Researcher: The binder covers a mostly helical surface of a MarR-family DNA-binding transcriptional regulator from Sphingopyxis indica, where hydrophobic patches lie among charged side chains.

The target sequence: MGARNDQIPASSDYDRIIDAFQRMIPSLVLMNDRVAKKFDLLAVDMQVLHIIALSSSPVTPSAIAETSDIPPSSITRILDRLETRGFIRRAADGFDQRRTRIEAVREAIAPVKDEFETFAHDMRSMTRGFDDRSLAAIARFMTALAALL

The starting 65-residue minibinder: SLAEAFKDEKVRKLYEDWKMIFGKFEDIINDPELTDEEKDDAIIYLIQISRLYYIFFFERYIRNQ

Modelled complex:
């Protein structure tokens, strides 16, 4: 157990990444809130919609709760609001509703995606300043960070 | 010290952004068009974000002072 954890390097690219991440959080929070208001949704509703829309396959309510750390009772209400407004639907097999899965309604979320389009365009433009090796490293870091959170 | 920490521009900017987010907390509580359940749901988002902000602020303010 004798290993110490204070061999932390001096000022580094790691410190710059953390600083940038800390500054991003308030801006992303305010952007999410602004967009949610345009669609008469709570910011937490938009957070859950984002989780559903980014999933490569339909997700269960329990997976959403686990990913978001939102209490199950709130997940139920959030999903009900999103479904009532037409943003999501249940992918059921007809006879086995125990396996309810949630997916975004692609046509309904298109206007929501449009609100983020300027940011998405800027992101694509920014990546042209990086070579493939650098982008691969960035992708690995961001993917690992997302899995940690 | 807190006064010393606020000389750092990054600390001040982080605080100013947090004040904006905290104002939304009050907006939710006072919103006459939200039901109590909707207020409960809306507050979860801000609480989660405030926890992250507190962690980052504590890290920069306390551990590096």
């Amino acid at each position: 157990m004798g290993a110490r954890n204070d061999q932390i390097p001096a000022s580094s690219d790691y410190d710059r990444i953390i600083d940038a991440f800390q500054r991003m959080i308030p801006s992303l929070v305010l952007m999410n809130d602004r967009v949610a208001k345009k669609f008469d949704l709570l910011a937490v509703d938009m957070q859950v919609l984002h989780i559903i829309a980014l999933s490569s396959s339909p997700v269960t309510p329990s997976a959403i709760a686990e990913t978001s750390d939102i209490p199950p009772s709130s997940i139920t209400r959030i999903l009900d609001r999103l479904e009532t407004r037409g943003f999501i639907r249940r992918a059921a097999d007809g006879f086995d509703q125990r396996r309810t899965r949630i997916e975004a309604v692609r046509e309904a979320i298109a206007p929501v995606k449009d609100e983020f389009e300027t940011f998405a365009h800027d992101m694509r433009s920014m990546t042209r300043g990086f070579d493939d090796r650098s982008l691969a490293a960035i992708a690995r870091f961001m993917t690992a960070l997302a899995a940690l959170l | 010290s807190l006064a010393e920490a606020f000389k750092d521009e990054k600390v001040r900017k982080l605080y100013e952004d947090w004040k904006m987010i905290f104002g939304k907390f009050e907006d939710i509580i006072n919103d006459p068009e939200l039901t109590d359940e909707e207020k409960d749901d809306a507050i979860i988002y801000l609480i989660q974000i405030s926890r992250l902000y507190y962690i980052f602020f504590f890290e920069r303010y306390i551990r590096n002072q």

Modeller: All structures and binding effects here are computed, and none is measured. Each step makes swaps in the parent sequence, the best binder so far, and is compared with it.

Researcher: What does Q48E do, in the binder's third helix?

Modeller: Predicted affinity is lower. Gln48 hydrogen-bonds to the backbone of target Ser68 and Asp69. Glutamate cannot donate such bonds and brings negative charge near Asp69, which may explain the loss, though the variant's pose is uncertain.

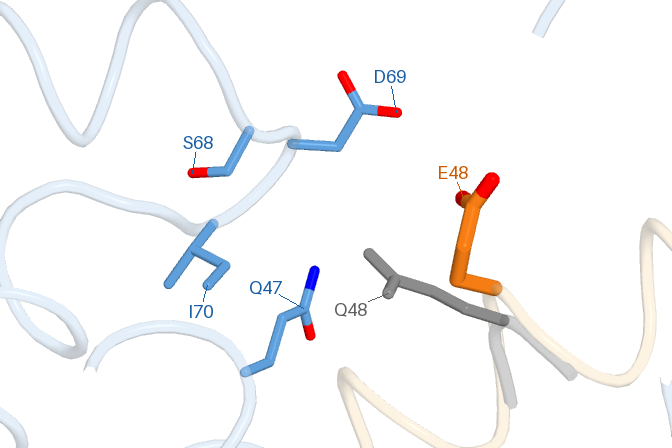
Q48E beside target Ser68 and Asp69, with the old side chain gray, the new one orange and target residues blue. Dashes in these pictures mark polar contacts in a single prediction; the description keeps to bonds found in a majority of the models.

Researcher: And D41L, on the same helix?

Modeller: It is predicted to bind much more weakly. Asp41 hydrogen-bonds to target Ser74 and forms salt bridges with Arg77 and Arg81. Leucine can do neither, which probably explains why no reliable pose emerges.

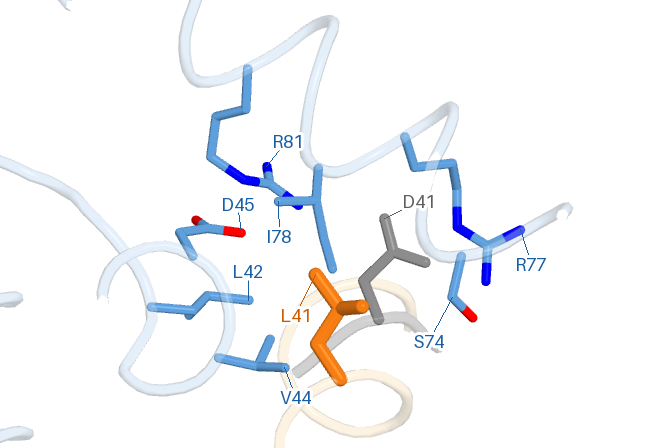
D41L with target Ser74, Arg77 and Arg81.

Researcher: What about D17M, K24A and Y45I together?

Modeller: The calculation disfavors them. In the parent, Asp17 rests on target Pro26, Lys24 pairs with target Asp33, and Tyr45 hydrogen-bonds to target Asn32 while lying against Ala43, Val44 and Gln47. Alanine lacks the charge and isoleucine the hydroxyl, but with the pose unsettled, no swap can be singled out.

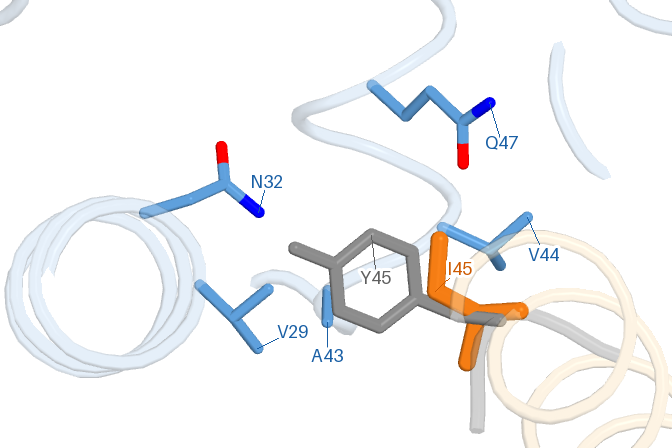
Y45I with target Asn32, Ala43, Val44 and Gln47.

Researcher: How does R51M fare?

Modeller: It is expected to hurt. Arg51, in the third helix, makes a salt bridge with Asp69 in a target loop. Methionine is long but uncharged, so the lost pairing is the likely cost, although its placement is unclear.

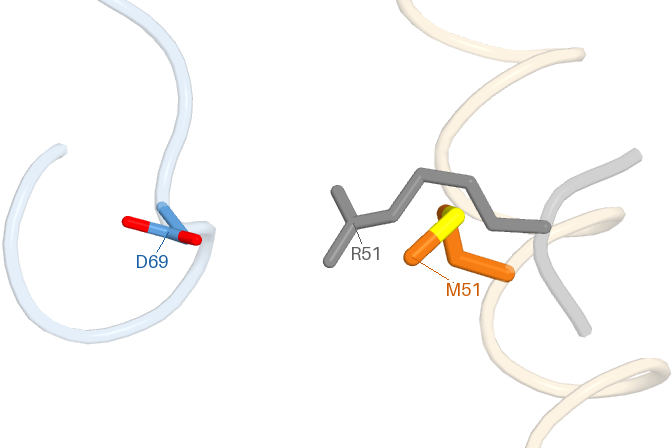
R51M with target Asp69.

Researcher: Suppose we combine L14Y, A42E, R51G and R60Y.

Modeller: That is expected to be a weaker binder, with no dependable pose. It removes the arginines that pair with target Asp69 and Asp19, and puts a charge where Ala42 meets target Leu42. Leu14 only grazes the target. Any of these swaps could contribute.

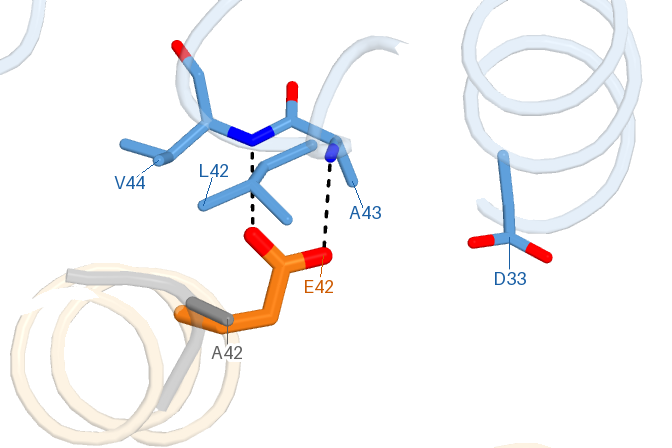
A42E with target Leu42, Ala43 and Val44.

Researcher: What happens with E37D, D41Y and Y45N?

Modeller: Predicted affinity is far lower. Binder Glu37, which lies against target Arg77, is shortened, Asp41 loses its charge, and Tyr45 loses its ring. The new contacts are unresolved, but the damage fits the earlier result of replacing Asp41.

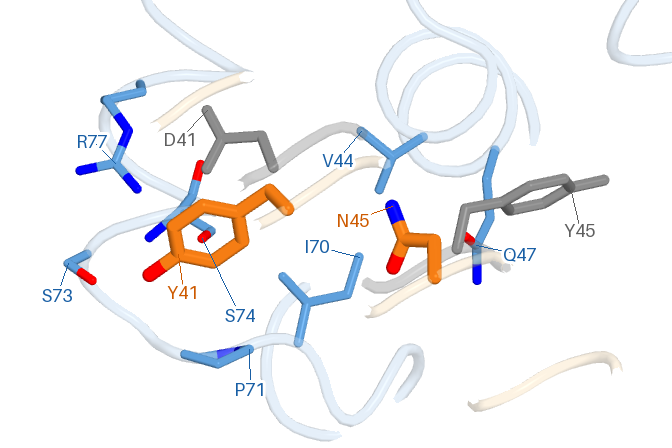
D41Y and Y45N overlaid on the parent's pose, with target Val44, Gln47, Ser74 and Arg77.

Researcher: And D17E, I21G and A42Y?

Modeller: The calculation strongly disfavors this set and cannot place it reliably. Ile21, in the second helix, covers target Pro26 and Val29. Glycine removes that cover and may loosen the helix, while tyrosine could crowd target Leu42. The longer acid at position 17 cannot be judged separately.

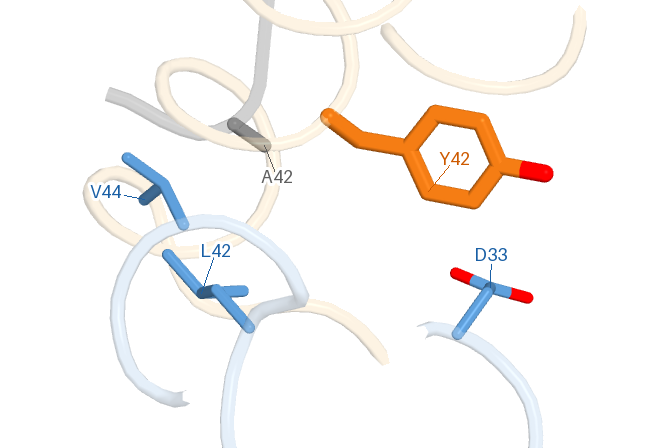
A42Y overlaid on the parent's pose, with target Asp33, Leu42 and Val44.

Researcher: What do E37G, A42I and I49Q give?

Modeller: A variant predicted to bind more weakly. The parent's residues touch target Arg77, Leu42 and Val29, respectively. Polar glutamine may suit Val29 less than isoleucine does, but the other swaps also alter packing, and the pose is doubtful.

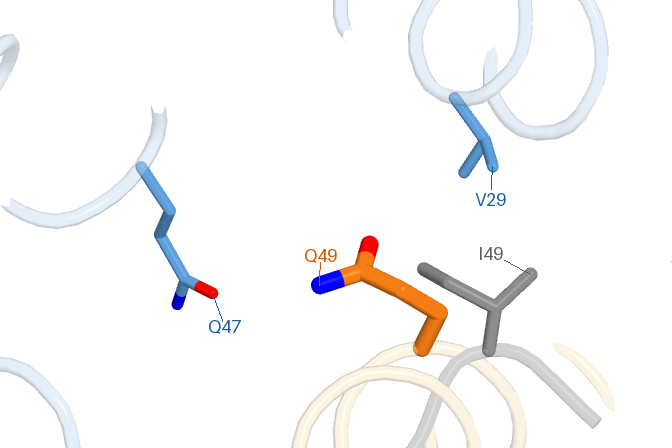
I49Q with target Val29 and Gln47.

Researcher: How about E37I, Y45D and R51L?

Modeller: They are expected to hurt badly, and no trustworthy pose results. The salt bridge to target Asp69 becomes impossible, a small acid replaces the ring against target Ala43 and Val44, and the acid beside target Arg77 disappears. These losses may add up.

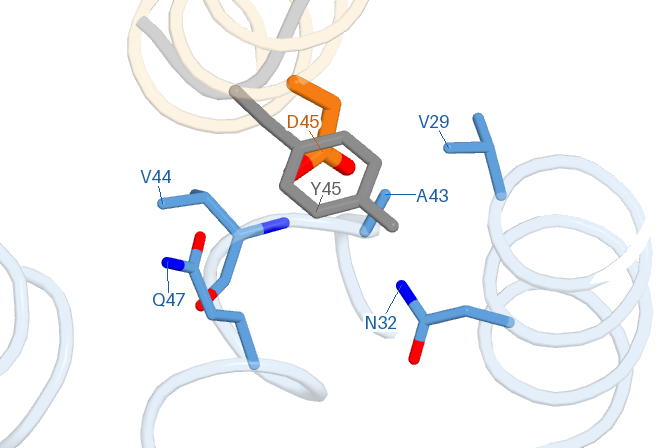
Y45D overlaid on the parent's pose, with target Asn32, Ala43 and Val44.

Researcher: Take D17N, L34M, E37D and R51M.

Modeller: Predicted affinity drops sharply. R51M is already unfavorable alone, but less so. The other swaps, by target Pro26, Leu42 and Arg77, look mild, and without a firm pose the contacts do not explain the larger drop.

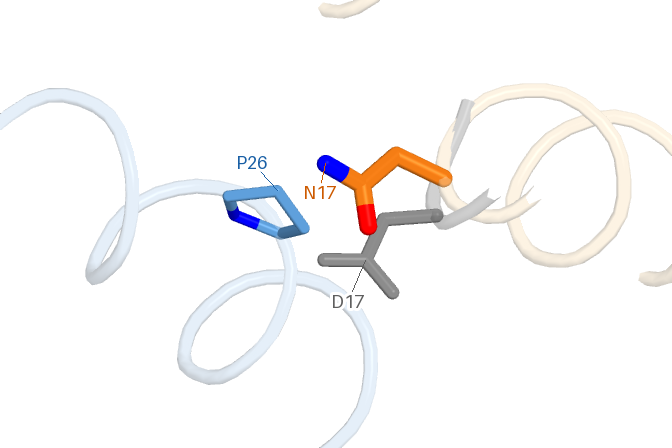
D17N overlaid on the parent's pose, with target Pro26.

Researcher: What of K10Q, E38S and Y45R?

Modeller: This is expected to be a much weaker binder. Lys10 gives up the charge that pairs with target Asp19, while Glu38 has little contact to lose. Arginine may fit poorly where Tyr45 meets target Ala43 and Val44, though the variant's geometry is uncertain.

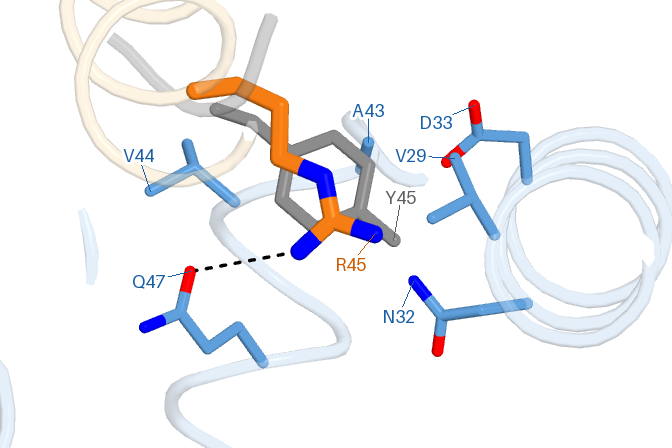
Y45R with target Asn32, Ala43 and Val44.

Researcher: And D41E by itself?

Modeller: Predicted affinity is far lower, with no convincing pose. Glutamate keeps the charge but adds a methylene group. Since leucine also fares badly, target Ser74, Arg77 and Arg81 seem to need both a carboxylate and aspartate's short reach.

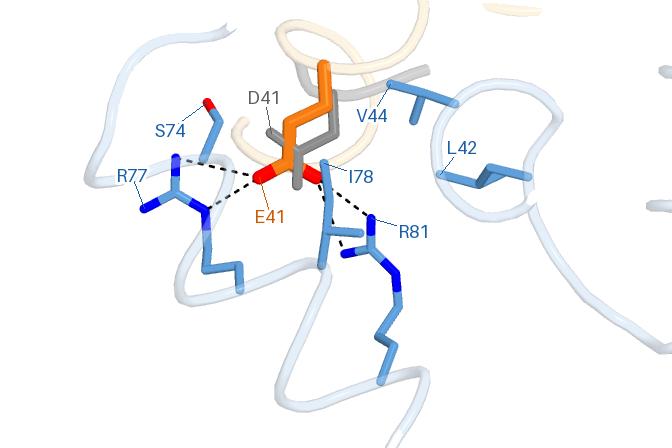
D41E with target Ser74, Arg77 and Arg81.

Researcher: What does D17K do, in the second helix?

Modeller: It is predicted to bind more tightly and becomes the parent sequence. Lysine keeps the contact with target Pro26 and adds a hydrogen bond to Ser27, probably thanks to its length and terminal amine. Elsewhere, binder Leu14 settles onto Pro26 and binder Tyr61 hydrogen-bonds to target Asp19.

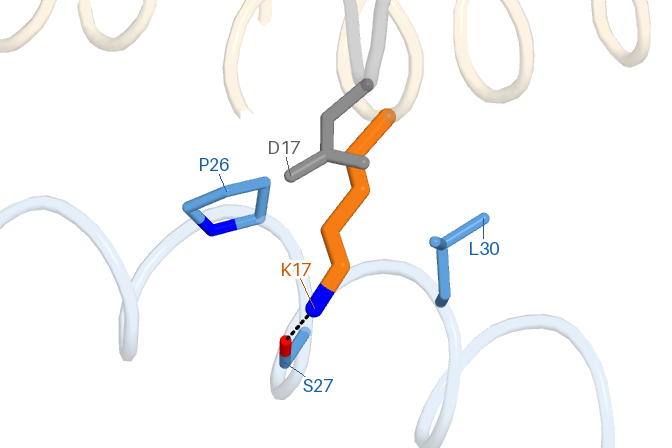
D17K with target Pro26, Ser27 and Leu30.

Researcher: How do K10E, K24Q and E33D compare with that?

Modeller: The calculation favors them, so all are carried forward. Lys10 by now only brushes target Asp19, whereas Glu10 makes a salt bridge and a backbone hydrogen bond with target Arg23. Gln24 eases away from target Leu30, and binder position 33 still makes no lasting contact. Binder Tyr45 gains a hydrogen bond to the target's Asp33. The credit cannot be divided.

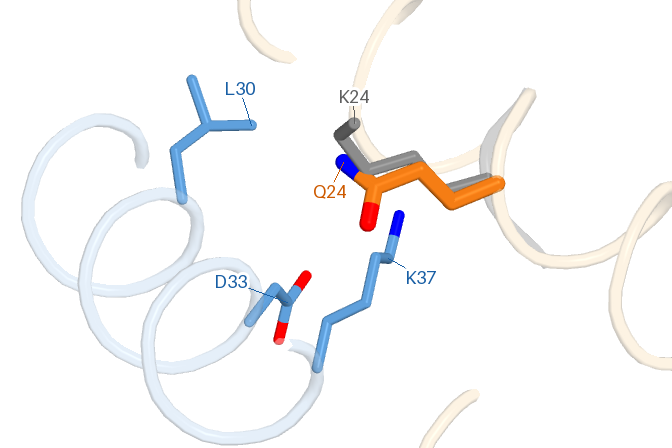
K24Q with target Leu30, Asp33 and Lys37.

Researcher: What about K19L?

Modeller: Predicted affinity is essentially unchanged, so the parent stays. Neither lysine nor leucine at this second-helix position keeps contact with the target.

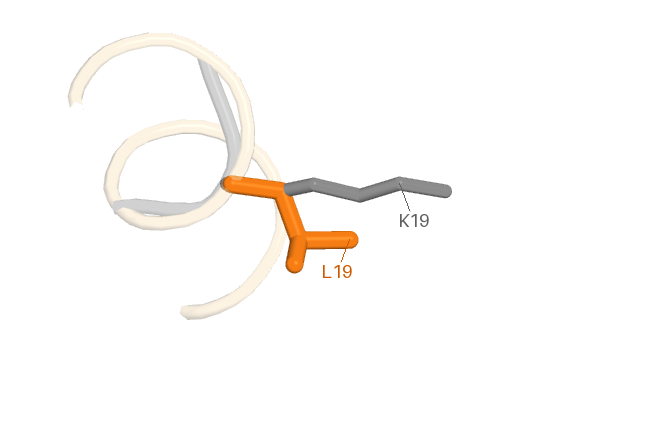
K19L, with no target residue close enough to draw.

Researcher: And K19L together with E37R, I47K and Y54Q?

Modeller: Predicted affinity is higher, and this becomes the parent sequence. The contacts do not explain it. Binder positions 19, 47 and 54 stay clear of the target, and Arg37 lies against target Arg77 despite their like charges. Binder Glu10 even loses its salt bridge to target Arg23, and binder Gln48 its bond to the target's Asp69 backbone.

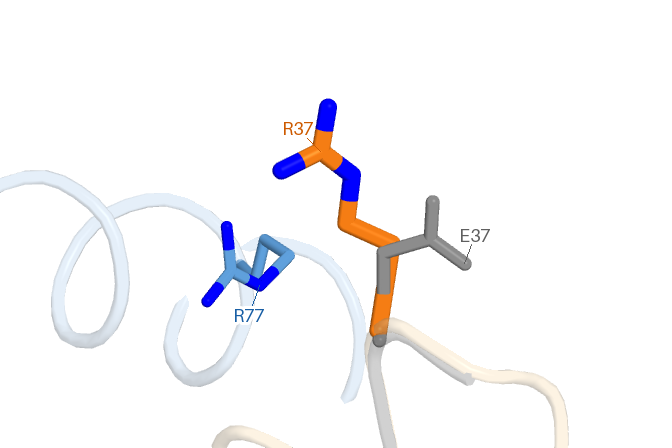
E37R with target Arg77.

Researcher: What do K17N, D40E, D41Q and Y61S do?

Modeller: They are expected to hurt greatly, leaving the pose in doubt. Gln41 lacks the charge for target Arg77 and Arg81, and the shorter Asn17 and Ser61 may not reach target Ser27 and Asp19. Binder Asp40 is only marginally involved. Losing Asp41 is a plausible cause, but is not isolated here.

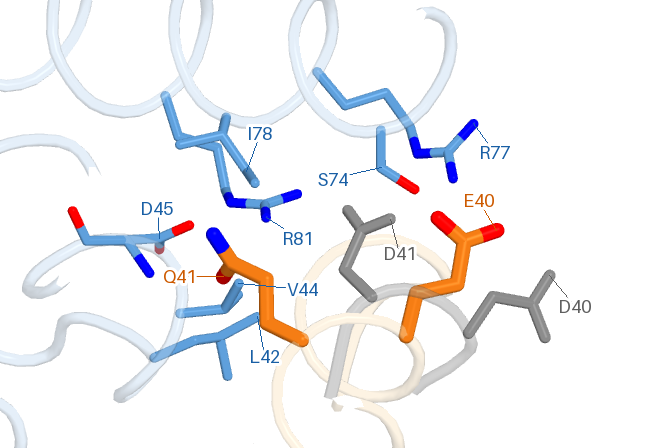
D41Q and D40E overlaid on the parent's pose, with target Ser74, Arg77 and Arg81.

Researcher: And K17D, W18F, R37E and I44L?

Modeller: That variant is predicted to bind far more weakly. Asp17 keeps target Pro26 but loses Ser27 and Leu30. Phe18 drops the tryptophan's contacts with target Ile25 and Pro26, and Leu44 holds target Pro71 but not Ile70. Glu37 still touches target Arg77. Binder Tyr45 also loses its bond to target Asp33. New contacts elsewhere, such as binder Phe25 on target Ala43, apparently cannot compensate.

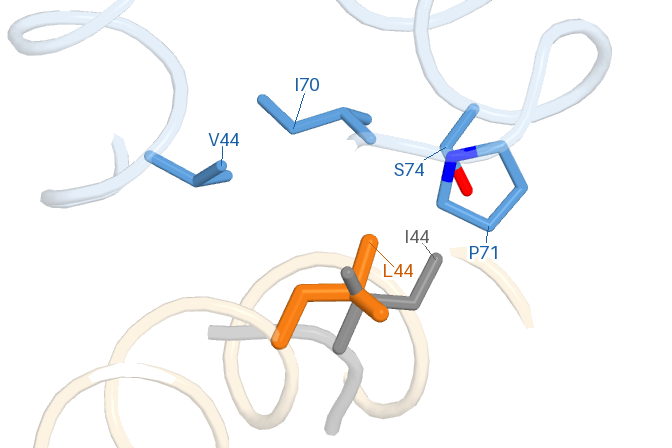
I44L with target Ile70 and Pro71.

Researcher: Which design comes out best?

Modeller: The one carrying K10E, D17K, K19L, K24Q, E33D, E37R, I47K and Y54Q. Its predicted affinity is far higher than at the start, and its modelled interface is confident.

Its sequence: SLAEAFKDEEVRKLYEKWLMIFGQFEDIINDPDLTDREKDDAIIYLKQISRLYQIFFFERYIRNQ

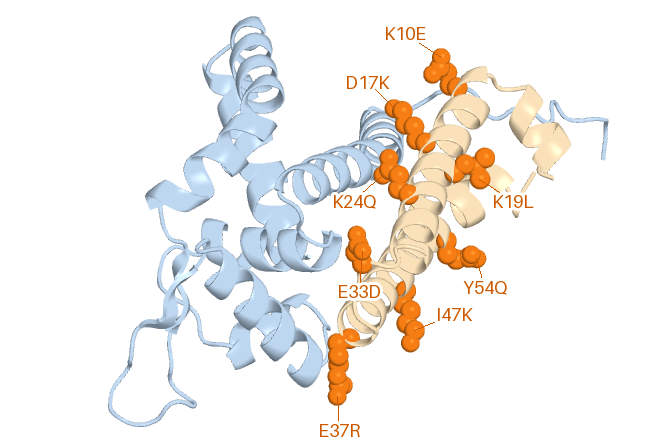
The final complex, with the target pale blue, the binder pale orange and side chains that differ from the start as orange spheres.

Researcher: So what does this target want from a binder?

Modeller: The predictions most clearly favor aspartate at binder position 41, facing target Ser74, Arg77 and Arg81. Single swaps also support Lys17 reaching target Ser27, Gln48 bonding to the target backbone at Ser68, and Arg51 pairing with target Asp69.

The modelled interface also rests on hydrophobic side chains: binder Leu14, Trp18, Met20, Ile21, Ile49, Leu52 and Phe56 cover the target helix from Phe21 to Leu30, and binder Ile44 meets target Ile70 and Pro71. Binder Tyr45 offers a ring to target Ala43 and Val44 and a hydroxyl to Asp33, while binder Arg60 and Tyr61 engage target Asp19. These roles are less certain, since none of these residues is swapped alone.

The predictions argue against lengthening or neutralizing the binder's Asp41, placing an acid at 48 or removing the charge at 51. More tentatively, they disfavor replacing Tyr45 or trimming the hydrophobic cover.